# Side-chain swaps in a minibinder against a pRiA4b Orf3-like protein

A tryptophan, one residue from the end of the chain, stands out in a site built mostly of loops and rich in aromatic and acidic side chains. It belongs to the target, a plasmid pRiA4b Orf3-like domain-containing protein from Hyphomicrobiales.

Target sequence: MTAAGTHIVRVTLQDEPTIYREIEVESRKTLSVLAETIVHAFGFEFDHAFGFYSKLTGQDVMRSQPKYELFADMGEKTDARSVRKTSVADAFPDVGYTMLFMFDYGDDWRFVVEVIGMGQKVAKTRYPKELKKVGEAPEQYGSWDEDDESSGVQPQSRWF

Starting 64-residue minibinder: RRRRRFDGARDAFRKLFKLYMNNPDDFEFTEEQREILRLIFNDHPDFFREHPEAFRELLSLLSR

A model of the two together, with the target as the first chain:
């Protein structure tokens, strides 16, 4: 891993796969930095726990091996690996490598994270860098107020 | 129009989680903040029973 290396990832909302972002992040940065980058790229606040899981679908995503969880950095004894002590390069070793990013275990937001390229930092460019933005992101907690009764589907947060 | 996006216990939980996230190394909540977390659980026990991974978020914060 070089100090100037970058990963280019496509981050796709699993439930609405036409909605995605392509982001270039420094390969030496942590999974926690990547997590914050992803959350902000969809306009969400970084206000819940999260994890990266090697299984993308199925009943046993949470039993992935490897898996990387914020909980591993919060003092729990767990078989998950640290997100604050694991680099993007270590967790995503090659182009095509794909993991599930789960954010907010109450609302269960799921994003497919695929390495679509690797590069090097460009002088006078700030990273992380958004390369592409496709589709309008959903609202994190749903929209409602007393005056908006036209919504037939109400994607309300499960948090009380 | 969205005037009441976040209210009450959910907003308090999110604020406390963000406070931890902003300075996670050697972070400790005050006793008042821990009491808020306990009140959130006590006011919503069925939610946490039905959502064990969300309960894991709460318990992890309480351990700070």
């Amino acid at each position: 891993m070089t100090a100037a290396g970058t990963h280019i990832v496509r981050v796709t909302l699993q439930d609405e796969p036409t909605i995605y972002r392509e982001i270039e992040v420094e390969s030496r940065k942590t999974l926690s930095v990547l997590a914050e980058t992803i959350v902000h790229a969809f306009g969400f606040e970084f206000d819940h726990a999260f994890g990266f899981y090697s299984k993308l679908t199925g009943q046993d995503v949470m039993r992935s091996q490897p898996k990387y969880e914020l909980f591993a950095d919060m003092g729990e004894k767990t078989d998950a690996r640290s997100v604050r002590k694991t680099s993007v390069a270590d967790a995503f070793p090659d182009v095509g490598y794909t993991m599930l990013f789960m954010f907010d275990y109450g609302d269960d937001w799921r994003f497919v994270v695929e390495v679509i390229g690797m590069g090097q930092k460009v002088a006078k460019t700030r990273y992380p860098k958004e390369l592409k933005k496709v589709g309008e992101a959903p609202e994190q907690y749903g929209s409602w107020d007393e005056d908006d009764e036209s919504s037939g589907v109400q994607p309300q947060s499960r948090w009380f | 129009r969205r005037r009441r996006r976040f209210d009450g216990a959910r907003d308090a939980f999110r604020k406390l989680f963000k406070l931890y996230m902003n300075n996670p190394d050697d972070f400790e909540f005050t006793e008042e903040q821990r009491e808020i977390l306990r009140l959130i659980f006590n006011d919503h026990p069925d939610f946490f029973r039905e959502h064990p991974e969300a309960f894991r978020e709460l318990l992890s914060l309480l351990s700070r």

All structures here are computed, and outcomes are estimated from their interfaces rather than measured. Every swap is in the binder, and each mutant is built on and compared with the baseline, the best design so far.

## Mutant 1

The swaps p.Arg10His and p.Arg64Gln replace a helix 1 arginine lying against target Tyr141, Trp159 and Phe160, and the terminal arginine, which hydrogen-bonds to the backbone of target Met74. Predicted binding is far weaker, so the starting design stays. No reliable pose emerges, and either swap could be responsible.

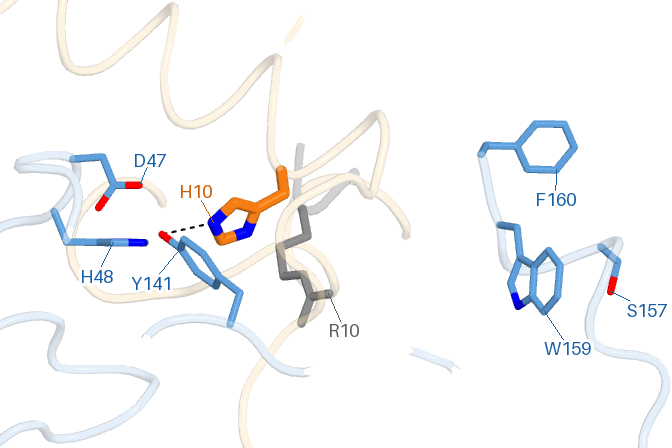
Swap p.Arg10His (old side chain gray, new orange) with target His48, Tyr141, Trp159 and Phe160 (blue). Throughout, dashed lines are the polar contacts of just the one model drawn; the text follows the consensus of the predictions, so the two can differ.

## Mutant 2

This mutant combines p.Pro24Val, p.Ile40Val and p.Arg64Asp, whose original residues respectively meet target Arg84, graze Phe160 and hold Met74. Modelled binding weakens sharply, leaving no dependable pose. Losing binder Arg64 is common to both mutants so far, which suggests its contact matters.

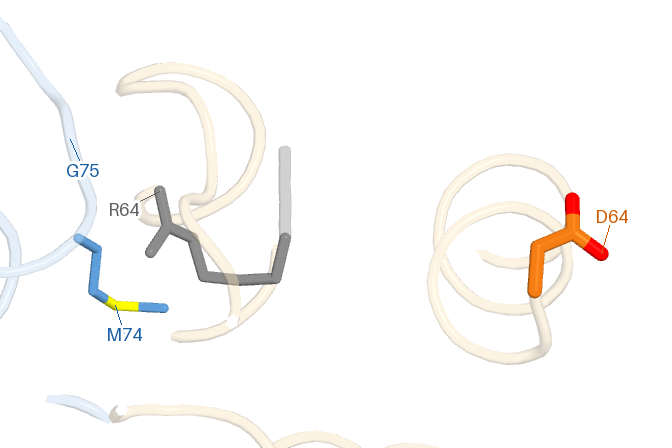
Swap p.Arg64Asp, overlaid on the baseline pose, with target Met74 and Gly75.

## Mutant 3

Here p.Arg10His, facing target Tyr141, Trp159 and Phe160, joins p.Ser60Ala in helix 4, where serine rests on target Phe71 and Met74. Predicted binding is stronger, and both swaps enter the baseline.

The pose shifts. Binder His10 keeps the aromatic neighbours and adds a hydrogen bond to target His48, while Ala60 offers a methyl group to the same nonpolar pair. Either could help. Mutant 1 therefore probably suffers from losing Arg64, unless His10 needs Ala60.

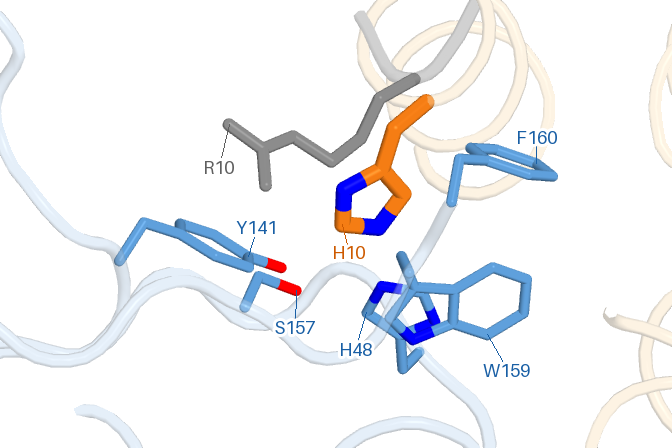
Swap p.Arg10His with target His48, Tyr141, Trp159 and Phe160.

## Mutant 4

The swaps p.Asp7Arg and p.Gly8Phe in the opening loop, with p.Glu35Arg in helix 2, alter residues that make no lasting target contact. Computed binding is much weaker, and the pose is unresolved. Contacts do not explain this, though glycine may allow a backbone turn into helix 1.

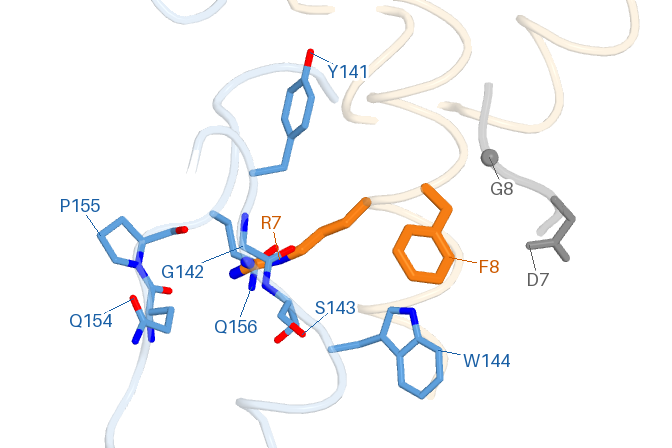
Swaps p.Gly8Phe and p.Asp7Arg, overlaid on the baseline pose, with target Tyr141, Trp144 and Gln154.

## Mutant 5

Now p.Asp7Arg accompanies p.Glu32Lys and p.Ile36Asp in helix 2, all off the interface. Predicted binding is essentially unchanged, and the baseline stays. The new residues also remain unengaged; elsewhere, binder Ala9 settles against target Phe160 and binder Glu53 leaves target Met62. Arg7 thus seems unlikely to explain mutant 4 alone.

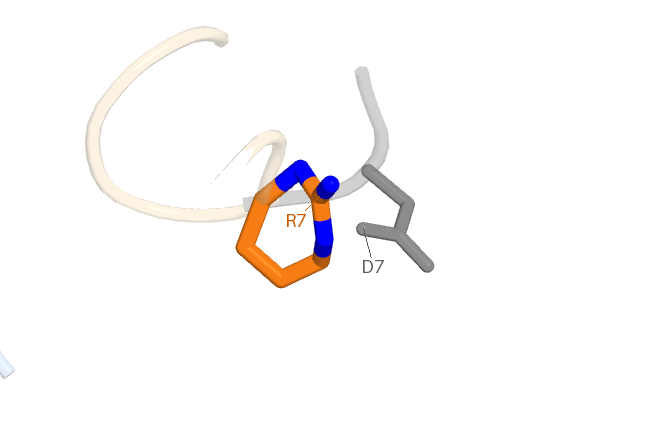
Swap p.Asp7Arg, with no target residue near enough to draw.

## Mutant 6

The loop swap p.Gly8Phe comes with p.Ala54Met and p.Ser63Leu in helix 4, where alanine touches target Trp159 and serine hydrogen-bonds to the target Met74 backbone. The result is far weaker predicted binding, without a credible pose. Leucine lacks the hydroxyl, methionine may crowd the tryptophan, and binder Phe8 remains suspect.

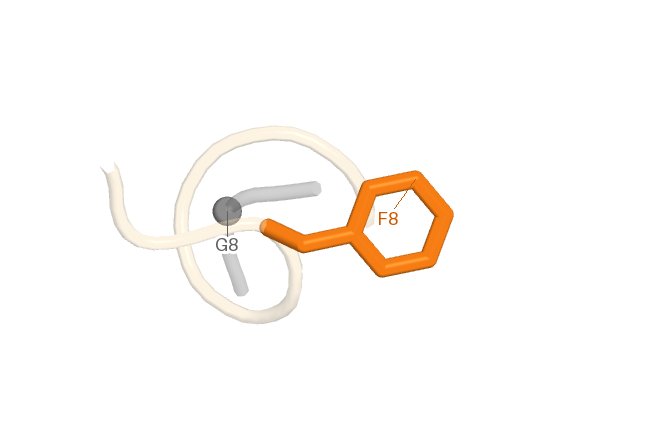
Swap p.Gly8Phe, overlaid on the baseline pose, with no target residue in drawing range.

## Mutant 7

The swaps are p.His10Thr, p.Phe13Thr and p.Asp25Trp. Both helix 1 rings contact target His48 and Trp159, and the loop aspartate forms a salt bridge with target Arg84. Binding is predicted to be much weaker. In a different pose, the threonines only skim target Tyr141, Asp47 and His48, and the tryptophan hardly reaches Arg84. Threonine is probably too small to replace the rings.

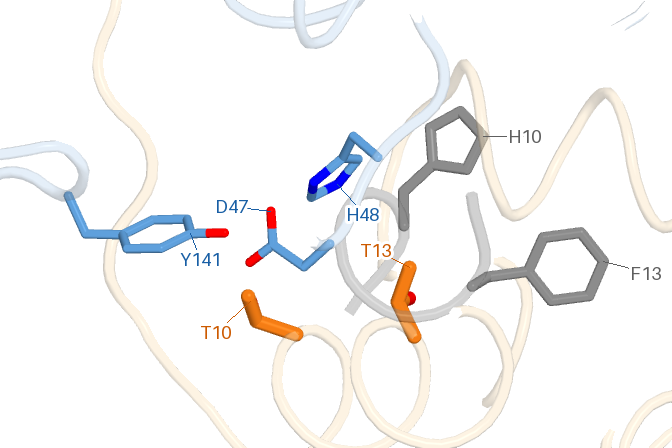
Swaps p.His10Thr and p.Phe13Thr, with the baseline overlaid on the new pose, beside target Asp47, His48 and Tyr141.

## Mutant 8

This mutant carries p.Arg2Leu, p.Met21Phe and p.Asp25Trp. The loop arginine brushes target Trp144, the helix 1 methionine sits on Phe46 and Leu70, and the aspartate pairs with Arg84. Modelled binding proves far weaker.

Leucine now rests on target Trp144 and phenylalanine also reaches target Asp47 and His48, but the salt bridge disappears and binder Arg64 releases target Met74. The added contacts apparently cannot repay these losses.

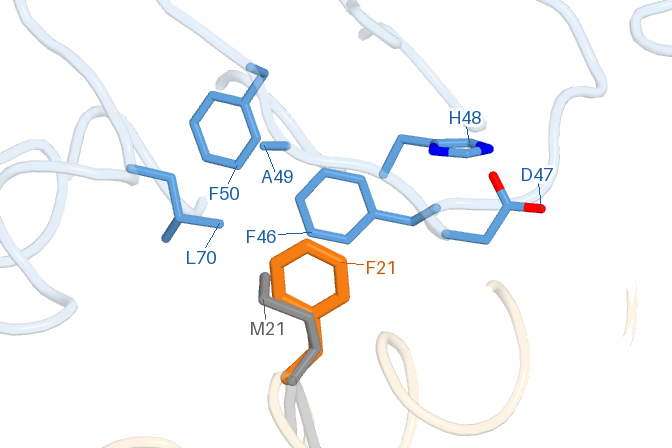
Swap p.Met21Phe with target Phe46, Asp47, His48 and Leu70.

## Mutant 9

Here the swaps are p.Arg3Glu, p.Phe47Trp and p.Arg56Ser. Binder Arg3 grazes target Trp144, Phe47 in helix 3 lies against target Arg158, Trp159 and Phe160, and Arg56 in helix 4 bridges target Glu69 and Glu76. Predicted binding becomes much weaker, with no settled placement. Lost charge pairing or an oversized ring seems a likelier cause than the peripheral swap.

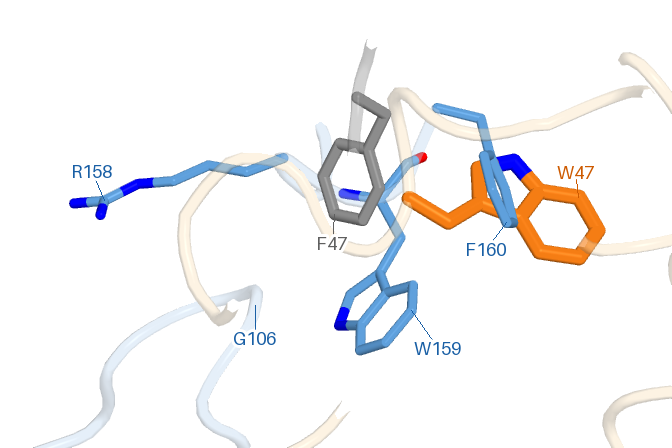
Swap p.Phe47Trp, overlaid on the baseline pose, with target Arg158, Trp159 and Phe160.

## Mutant 10

The swaps p.Tyr20Val, p.Asp25Glu and p.Arg56Gln change a helix 1 ring on target Met74 and the salt-bridge partners of target Arg84, Glu69 and Glu76. Far weaker binding is predicted, and the pose is uncertain. Glutamine, like serine before it, offers the glutamates no positive charge, although the other swaps may contribute.

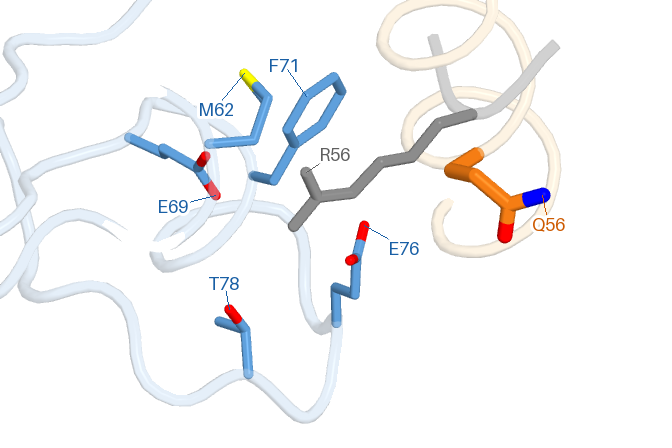
Swap p.Arg56Gln, overlaid on the baseline pose, with target Glu69, Phe71 and Glu76.

## Mutant 11

The pair p.Pro24Asp and p.Leu61Lys replaces a loop proline against target Arg84 and a helix 4 leucine just reaching target Met74. Computed binding weakens greatly, and no trustworthy complex results. Proline, also removed in mutant 2, may shape its loop, while lysine may disturb the binder's own packing.

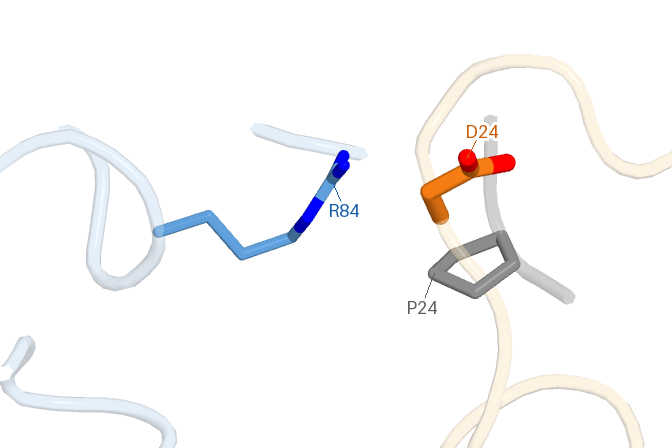
Swap p.Pro24Asp, overlaid on the baseline pose, with target Arg84.

## Mutant 12

This mutant joins p.Phe17Lys, p.Asp25Tyr and p.Phe48Met. Binder Phe17 in helix 1 covers target Asp47, His48, Ala49 and Leu70; the aspartate pairs with target Arg84; binder Phe48 in helix 3 meets target Trp159 and Phe160. Predicted binding is far weaker, with no reliable pose. Removing both rings and a salt bridge plausibly strips away too much of the interface.

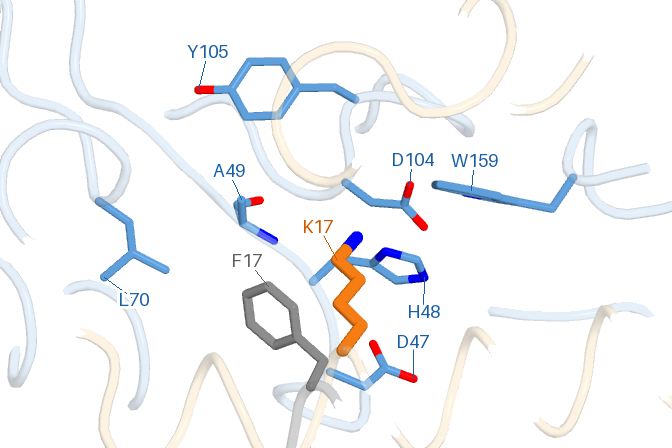
Swap p.Phe17Lys, overlaid on the baseline pose, with target Asp47, His48, Ala49 and Leu70.

## Mutant 13

The swaps are p.Lys18Tyr, p.Glu53Leu and p.Ala60Tyr. The helix 1 lysine pairs with target Glu45; in helix 4, glutamate touches target Met62 and Tyr105, and alanine touches Phe71 and Met74. Modelled binding comes out much weaker, and placement is unclear. Tyrosine removes a charge at position 18 and may not fit where serine and alanine do at 60.

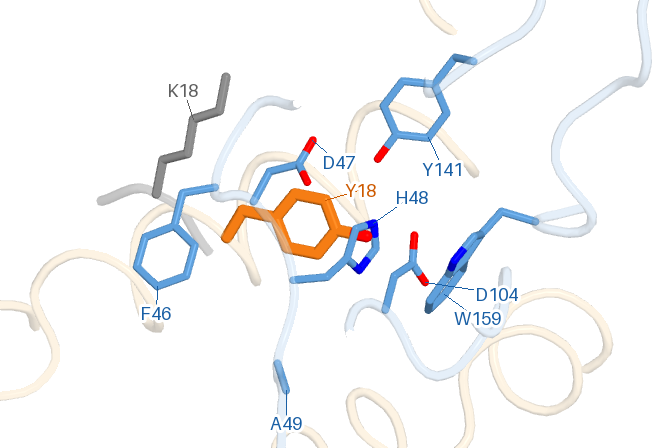
Swap p.Lys18Tyr, overlaid on the baseline pose, with target Phe46, Asp47 and His48.

## Mutant 14

Here p.Arg4Lys changes a loop residue with no persistent partner, and p.Ile40Met changes a helix 2 contact with target Phe160. Predicted binding is far weaker, without a dependable pose. Contacts hardly explain so large an effect from conservative swaps, though isoleucine's branched shape may matter.

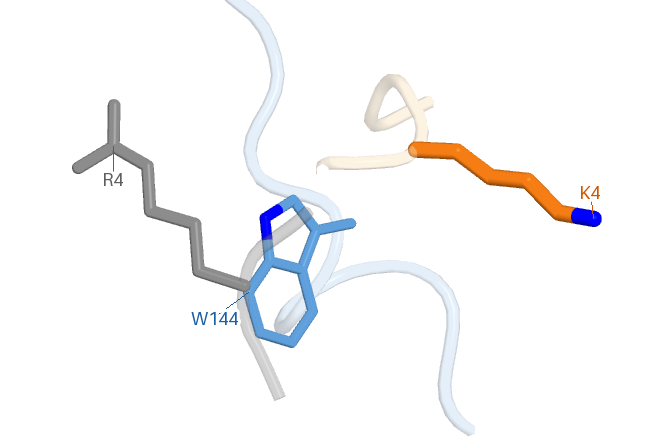
Swap p.Arg4Lys, overlaid on the baseline pose, with target Trp144.

## Mutant 15

This mutant combines p.Gly8Phe, p.Ala9Ile and p.Met21Leu. The glycine is unengaged, the helix 1 alanine grazes target Phe160, and the methionine lies on target Phe46 and Leu70. Computed binding is much weaker. The binder docks differently, with Phe8 on target Leu70 and Met74 and both other new residues disengaged. Every Phe8 mutant fares badly, although none isolates that swap.

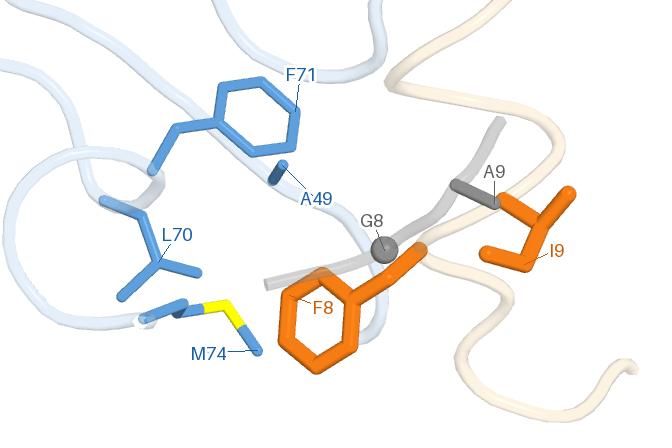
Swaps p.Gly8Phe and p.Ala9Ile, with the baseline overlaid on the new pose, beside target Leu70, Phe71 and Met74.

## Mutant 16

The swaps p.Arg3Glu, p.Arg5Lys and p.Ala9Pro replace loop arginines that brush target Trp144 and the alanine grazing target Phe160. Predicted binding is stronger, and this mutant becomes the baseline.

Binder Pro9 rests on target Phe160, while Glu3 and Lys5 have no regular partners. Binder Phe17 gains target Met74, and binder Arg56 loses packing against target Glu76 but keeps the salt bridge. Proline may add nonpolar contact and steady the start of helix 1, though its effect is not isolated.

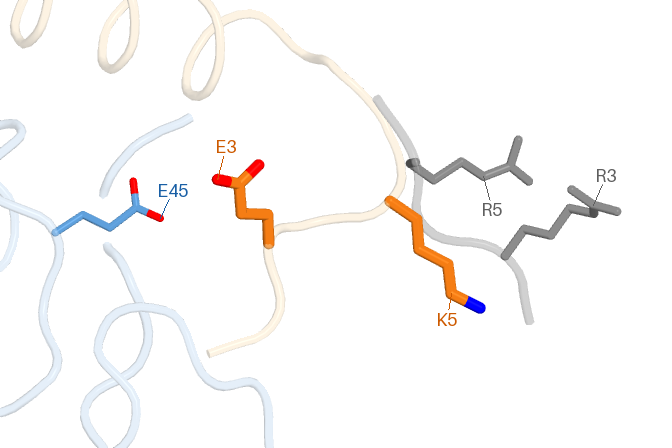
Swaps p.Arg5Lys and p.Arg3Glu, with the previous baseline overlaid on the new pose, beside target Glu45.

## What this target wants from a binder

The best design is mutant 16, carrying p.Arg3Glu, p.Arg5Lys, p.Ala9Pro, p.Arg10His and p.Ser60Ala. Its predicted binding is far stronger than the starting design's, and its interface is modelled with confidence.

Final sequence: RRERKFDGPHDAFRKLFKLYMNNPDDFEFTEEQREILRLIFNDHPDFFREHPEAFRELLALLSR

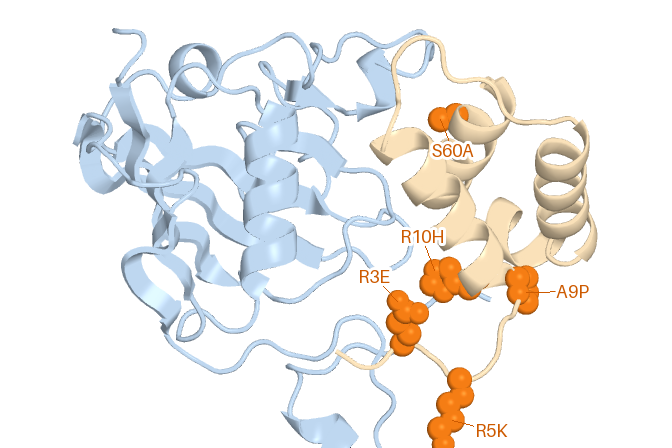
The final complex, with the target pale blue, the binder pale orange and side chains that differ from the start as orange spheres.

The predictions favor rings and nonpolar groups around target Trp159 and Phe160, supplied by binder Pro9, His10, Phe13, Ile40, Phe47, Phe48 and Ala54. Binder Phe17, Tyr20, Met21 and a small residue at 60 cover the patch formed by target Phe46, Leu70, Phe71 and Met74.

The favored polar contacts are hydrogen bonds from binder His10 and Glu57 to target His48, and from binder Ser63 and Arg64 to the target Met74 backbone. Charges are complementary: binder Arg14 and Lys18 pair with target Glu45, binder Arg56 with target Glu69 and Glu76, and binder Asp25 with target Arg84.

The predictions disfavor mutants that remove these charges, shrink the interface rings, replace Pro24, or put bulky side chains at binder positions 8, 54 or 60. Because every mutant combines swaps, each single-position preference remains an inference.